Q: The target is a DUF4097 family beta strand repeat-containing protein from Priestia: MRKSKSLIVQTKSGDITVDYKRSPSSLALKTTSLSSDITIALNGFREKKHTQTVRTGIIGEVAHKADIKSKEGTIHIHH

The starting design is an 82-residue minibinder: DPAGRGVNINYRMDEDGEPRLVIDLDGRAVSRRLAERIARRIRRALPDYVATLTFRDGRARIVIDDPSEDVLELLLDLLRRR

How does it sit on the target?

A: The structures, and every verdict on whether binding rises, falls or holds, are computed rather than measured. The binder's first strand pairs with a target strand, with backbone hydrogen bonds from Tyr11 to target Thr17 and Asp19, and from Met13 to target Asp19 and Lys21. Their side chains cover a largely hydrophobic target patch of Leu7, Val9, Val18 and Tyr20.

Binder Arg12, Glu15 and Glu18 form salt bridges with target Asp19, Arg22 and Lys5, respectively. The binder's second helix lies against target Thr11, Lys12 and Ser13. This design is the first template.

Q: What does Tyr11Trp + Arg12Asn + Glu73Val + Leu76Arg do?

A: Predicted affinity decreases sharply, and the mutant cannot be placed reliably on the target. Tryptophan may be too bulky for the tyrosine's place against target Leu7, Val9 and Val18, and Asn12 lacks the charge to pair with target Asp19. With the helix also altered, no single replacement can be blamed.

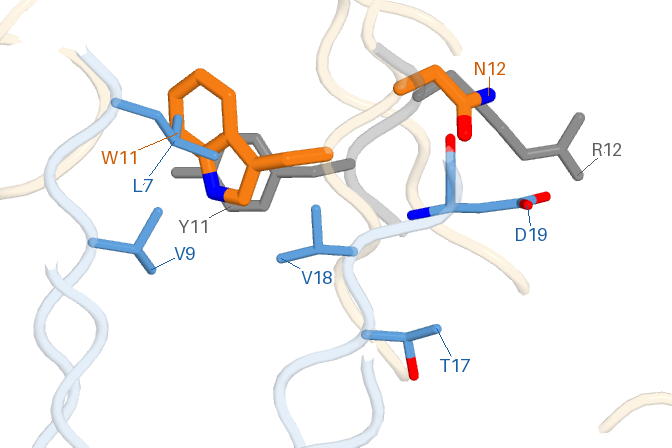
Tyr11Trp + Arg12Asn near target Leu7, Val9, Val18 and Asp19, with old side chains gray, new ones orange and target residues blue. Throughout, dashed lines are the polar contacts of just the one model drawn; some don't hold up in repeat predictions, and the text doesn't count them.

Q: And Arg12Asp + Met13Glu + Glu69Arg + Leu76Val?

A: This is predicted to weaken binding greatly, leaving no dependable bound arrangement. Asp12 would face target Asp19 with a like charge, and Glu13 would bring a charge where methionine met target Leu7, Val18 and Tyr20. Both are plausible causes, though neither is isolated.

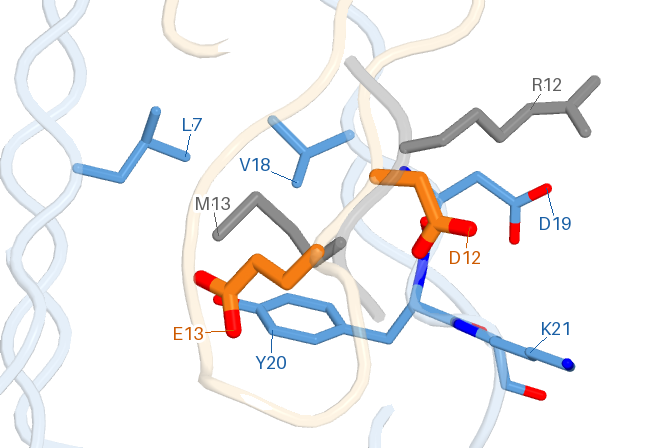
Met13Glu + Arg12Asp, overlaid on the template's pose, near target Leu7, Val18, Asp19 and Tyr20.

Q: How about Tyr11His + Arg12His + Pro19Val + Glu69Asn?

A: There is a large decrease in predicted affinity, and the binder's position becomes uncertain. Histidine is smaller than Tyr11 and may be too polar for target Leu7, Val9 and Val18. The accompanying replacements, including that of binder Pro19 at the edge of this patch, could also contribute.

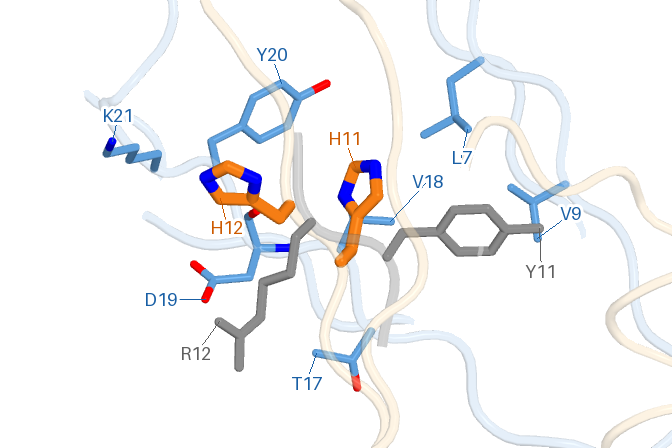
Tyr11His + Arg12His, superimposed on the template's pose, beside target Leu7, Val9, Val18 and Asp19.

Q: What happens with Met13Ala + Glu69Arg + Glu73Leu + Arg80His?

A: Binding is predicted to weaken severely, and no convincing complex emerges. Alanine probably leaves bare the surface Met13 covered. The mutant also replaces the helix side chains that hydrogen-bond to the target's Lys12 backbone and to Ser13, so the cause may be shared.

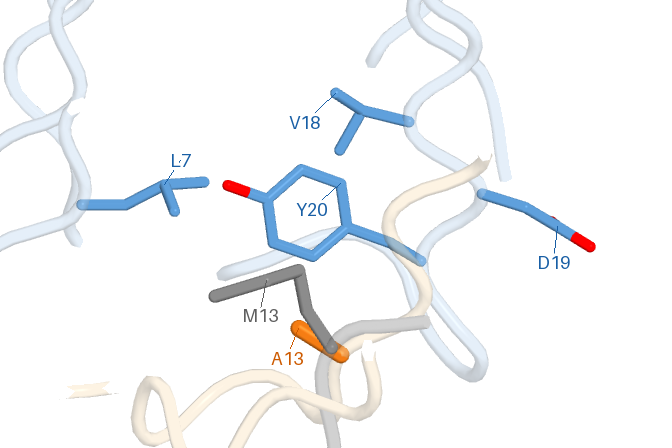
Met13Ala beside target Leu7, Val18, Asp19 and Tyr20.

Q: What of Arg12His + Asp16Ala + Glu73Tyr + Arg80Lys?

A: Predicted affinity again decreases steeply, with no trustworthy placement. Binder Tyr11 and Met13 are intact, so they seem insufficient by themselves. One possible cause is that a bulky tyrosine cannot reproduce Glu73's hydrogen bond to the backbone of target Lys12.

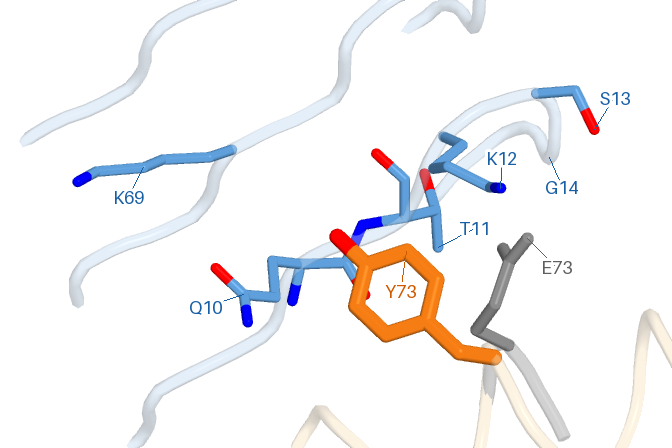
Glu73Tyr, laid onto the template's pose, near target Thr11, Lys12 and Ser13.

Q: What does Arg12Leu do alone?

A: Predicted affinity is about the same, so the template stays. Leucine gives up the salt bridge but still rests against target Asp19, and binder Glu15 gains contact with target Lys21. That salt bridge appears dispensable, so its loss alone is unlikely to explain the earlier results.

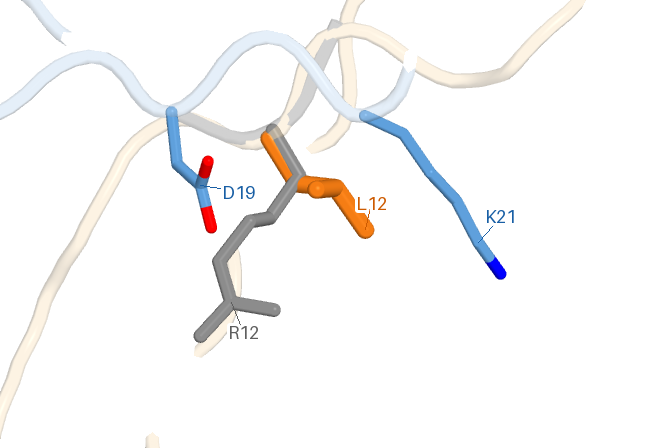
Arg12Leu beside target Asp19 and Lys21.

Q: And Asn10Arg?

A: It is predicted to strengthen binding, and this mutant becomes the template. Arginine lies against target Thr17, as asparagine did. Elsewhere, binder Glu69 gains a backbone hydrogen bond with target Gln10, while binder Arg12 loses its close packing against target Asp19 but keeps the salt bridge. A long, positive side chain may suit this strand position because that acidic residue is nearby.

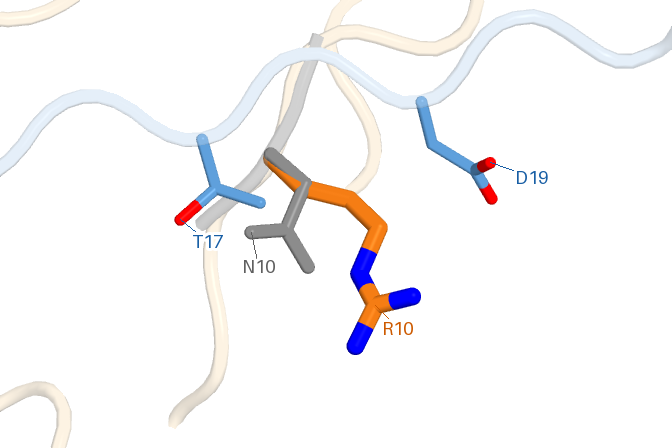
Asn10Arg beside target Thr17 and Asp19.

Q: What about Glu73Lys?

A: Predicted affinity decreases drastically, and the binder has no clear place on the target. In the template, Glu73 contacts target Thr11 and hydrogen-bonds to the backbone of Lys12. A carboxylate can accept a bond from a backbone amide, whereas lysine cannot, and it adds positive charge near a target lysine. This suggests Glu73 anchors the helix.

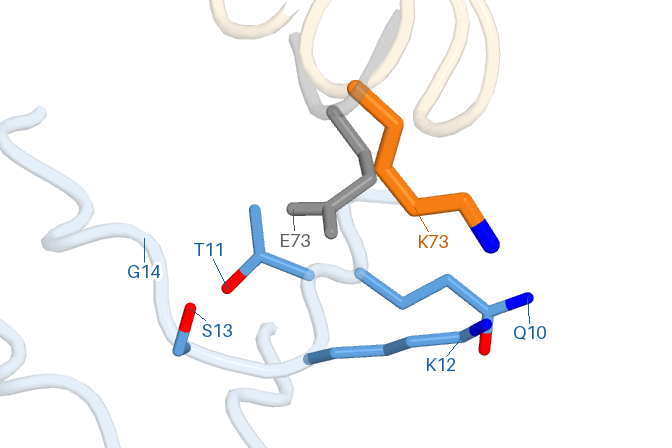
Glu73Lys, overlaid on the template's pose, beside the target stretch from Gln10 to Gly14.

Q: How does Arg12Leu + Met13Ile + Glu69Asn fare?

A: Predicted affinity increases, and all three replacements enter the template. Leu12 trades the salt bridge for packing against target Asp19. Ile13 no longer reaches target Leu7, but retains Val18, Tyr20 and the strand pairing. Asn69 still meets target Ile8 without the backbone bond to Gln10, and binder Asp66 loses a salt bridge to target Lys5.

These contacts do not readily explain the gain. Isoleucine's beta-branched shape favors strands and may steady the pairing, but its effect is not isolated.

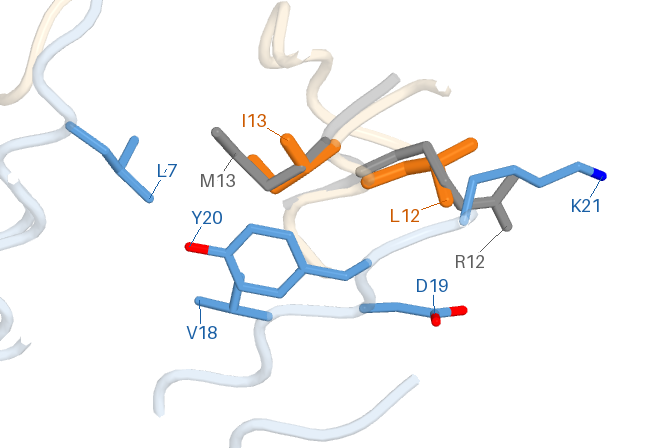
Met13Ile + Arg12Leu near target Leu7, Val18, Asp19 and Tyr20.

Q: What follows from Val7Leu + Val50Asp + Leu53Ile + Leu74Ile?

A: The set is predicted to strengthen binding and is carried forward. None of these positions had steady target contact, and now only Leu7 grazes target Gly14 and Asp15.

The binder shifts, however. Its Ile9 gains backbone hydrogen bonds with target Asp15 and Thr17, and its Asn69 bonds to the backbone of target Ile8. Binder Arg10 loses a salt bridge to target Asp19, and binder Leu72 loses contact with target Thr11 and Ile16. The longer strand pairing may outweigh those losses, though which replacement brings it about is unclear.

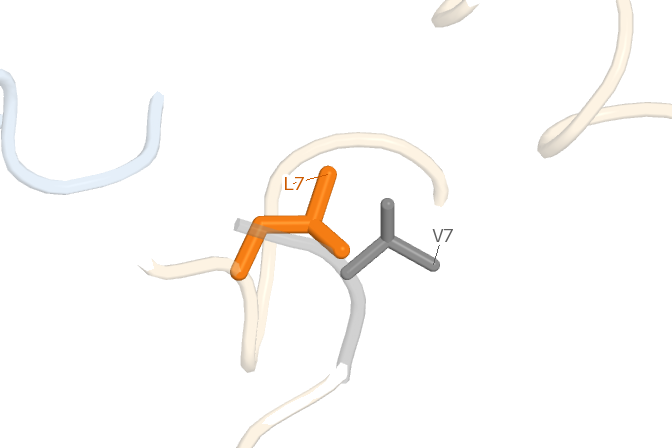
Val7Leu, with the old binder laid onto the new pose and no target residue close enough to draw.

Q: And Ile23Val?

A: Predicted affinity is essentially unchanged, and the template keeps isoleucine. Neither side chain at this second-strand position steadily touches the target, and the binder seems to tolerate the smaller one.

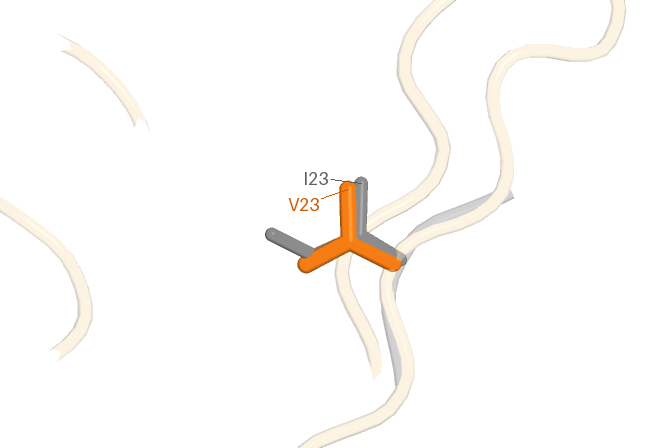
Ile23Val, with no target residue near enough to show.

Q: What does Ile9Leu do?

A: It is predicted to weaken binding greatly. Leu9 keeps the backbone bond with target Thr17 but loses that with Asp15, and binder Asn69 lets go of target Ile8. The two side chains are isomers, so shape is the likely issue: branching next to the backbone may hold this end of the strand in position.

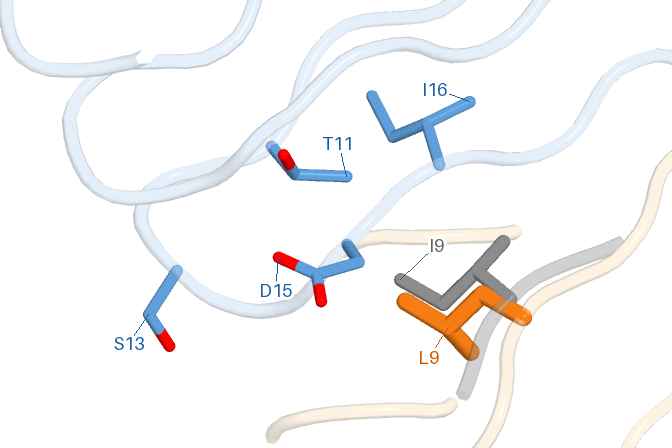
Ile9Leu near target Thr11, Ser13, Asp15 and Ile16.

Q: How about Asp66Lys?

A: Predicted affinity increases, making this mutant the template. In the preceding template, this loop aspartate again has its salt bridge to target Lys5, whereas lysine makes no lasting target contact. Elsewhere, the backbone of binder Gly4 gains a hydrogen bond to target Ser13. The benefit may be indirect, since the local contacts do not account for it.

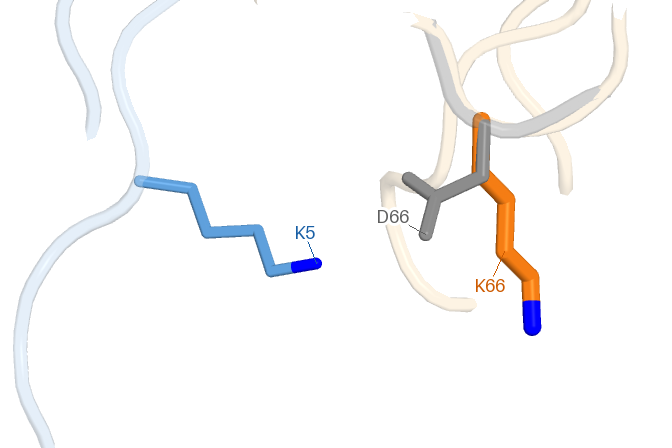
Asp66Lys shown with target Lys5.

Q: What comes of Leu7Glu + Asn8Trp + Glu18Tyr + Leu72Gly?

A: Binding is predicted to weaken markedly, although the binder shifts and makes new contacts. Trp8 lies against target Asp15 and His76, and Tyr18 against target Lys3, Ser4 and Lys5. But the Glu18 salt bridge is gone, Gly72 loses leucine's contact with target Thr11, and binder Gly4 and Asn69 lose their bonds to target Ser13 and Ile8. Glycine may also loosen the helix, and Glu7 may be repelled by target Asp15.

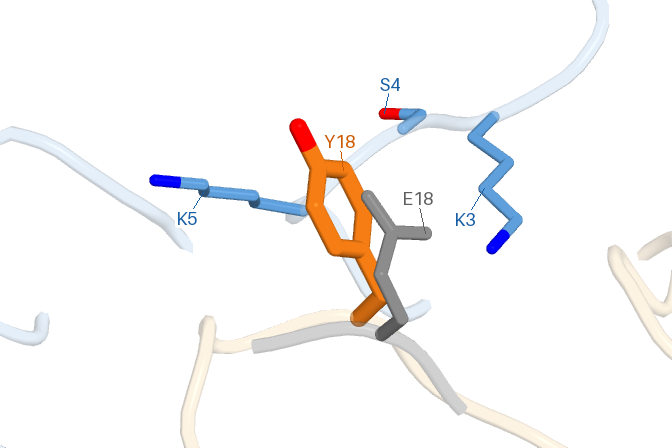
Glu18Tyr beside target Lys3, Ser4 and Lys5.

Q: And Ala3Leu?

A: Predicted affinity holds roughly steady, and the template is retained. Alanine in this binder loop brushes target Ser13, while leucine has no stable contact. The bond from binder Gly4 to Ser13 also disappears, suggesting it is not essential.

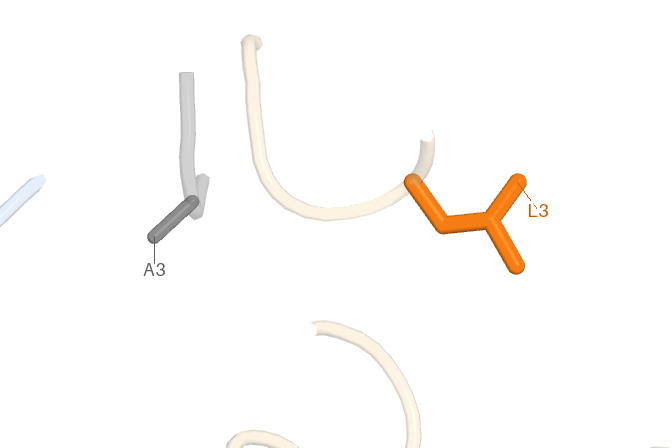
Ala3Leu, with the old binder superimposed on the new pose and no target residue within drawing range.

Q: What happens with Ala3Val + Glu15Asn + Glu18Arg + Leu72Asn?

A: Predicted affinity decreases by a wide margin. Arg18 loses the salt bridge to target Lys5, whose charge it now shares. Asn15 stays against target Lys21 but drops the hydrogen bond with Arg22. Asn72 exchanges packing against target Thr11 for a bond to the Gln10 backbone, and binder Gly4 and Asn69 lose their bonds to target Ser13 and Ile8. Both mutants replacing Glu18 and Leu72 fare poorly, but neither separates those positions from each other or from the other replacements.

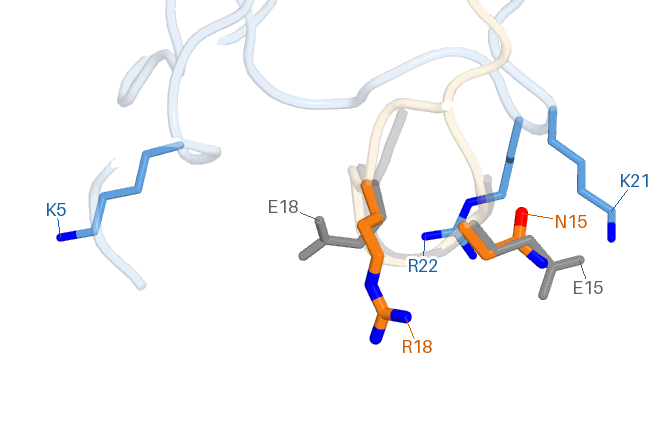
Glu15Asn + Glu18Arg near target Lys5, Lys21 and Arg22.

Q: Which design is best overall?

A: The template established by Asp66Lys, whose predicted binding is far stronger than the starting design's. It carries Val7Leu + Asn10Arg + Arg12Leu + Met13Ile + Val50Asp + Leu53Ile + Asp66Lys + Glu69Asn + Leu74Ile, and its interface is modelled with confidence.

Its sequence is: DPAGRGLNIRYLIDEDGEPRLVIDLDGRAVSRRLAERIARRIRRALPDYDATITFRDGRARIVIDKPSNDVLEILLDLLRRR

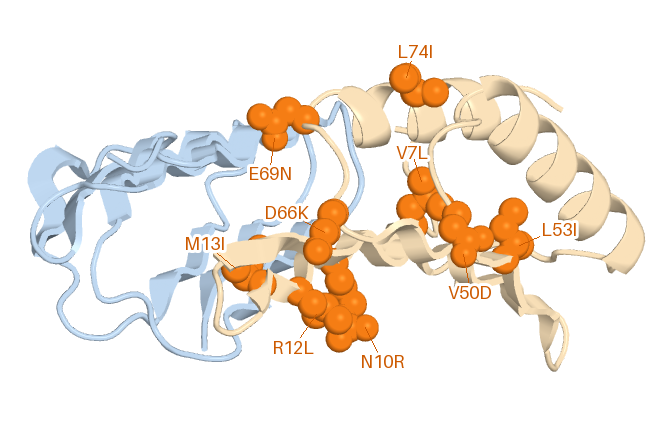
The whole final complex, with the target pale blue, the binder pale orange and side chains that differ from the start as orange spheres.

Q: What does this target want from a binder?

A: The predictions favor a strand that pairs along target Asp15 to Lys21, with isoleucine at binder position 9 and with Tyr11 and a hydrophobic residue such as Ile13 covering the nonpolar patch. Arginine is preferred to asparagine at position 10, while position 12 accepts leucine or arginine.

Around that strand, they favor Glu73 by the target's Lys12 loop and lysine over aspartate at binder position 66. Less directly, they support an acidic residue at 18 facing target Lys5, leucine at 72 against target Thr11, and Asn69 bonding to the target's Ile8 backbone.

The clearest things to avoid are leucine at 9 and lysine at 73. Combined replacements also caution against tryptophan or histidine at 11, a charged or tiny residue at 13, and giving up Glu18 and Leu72 together.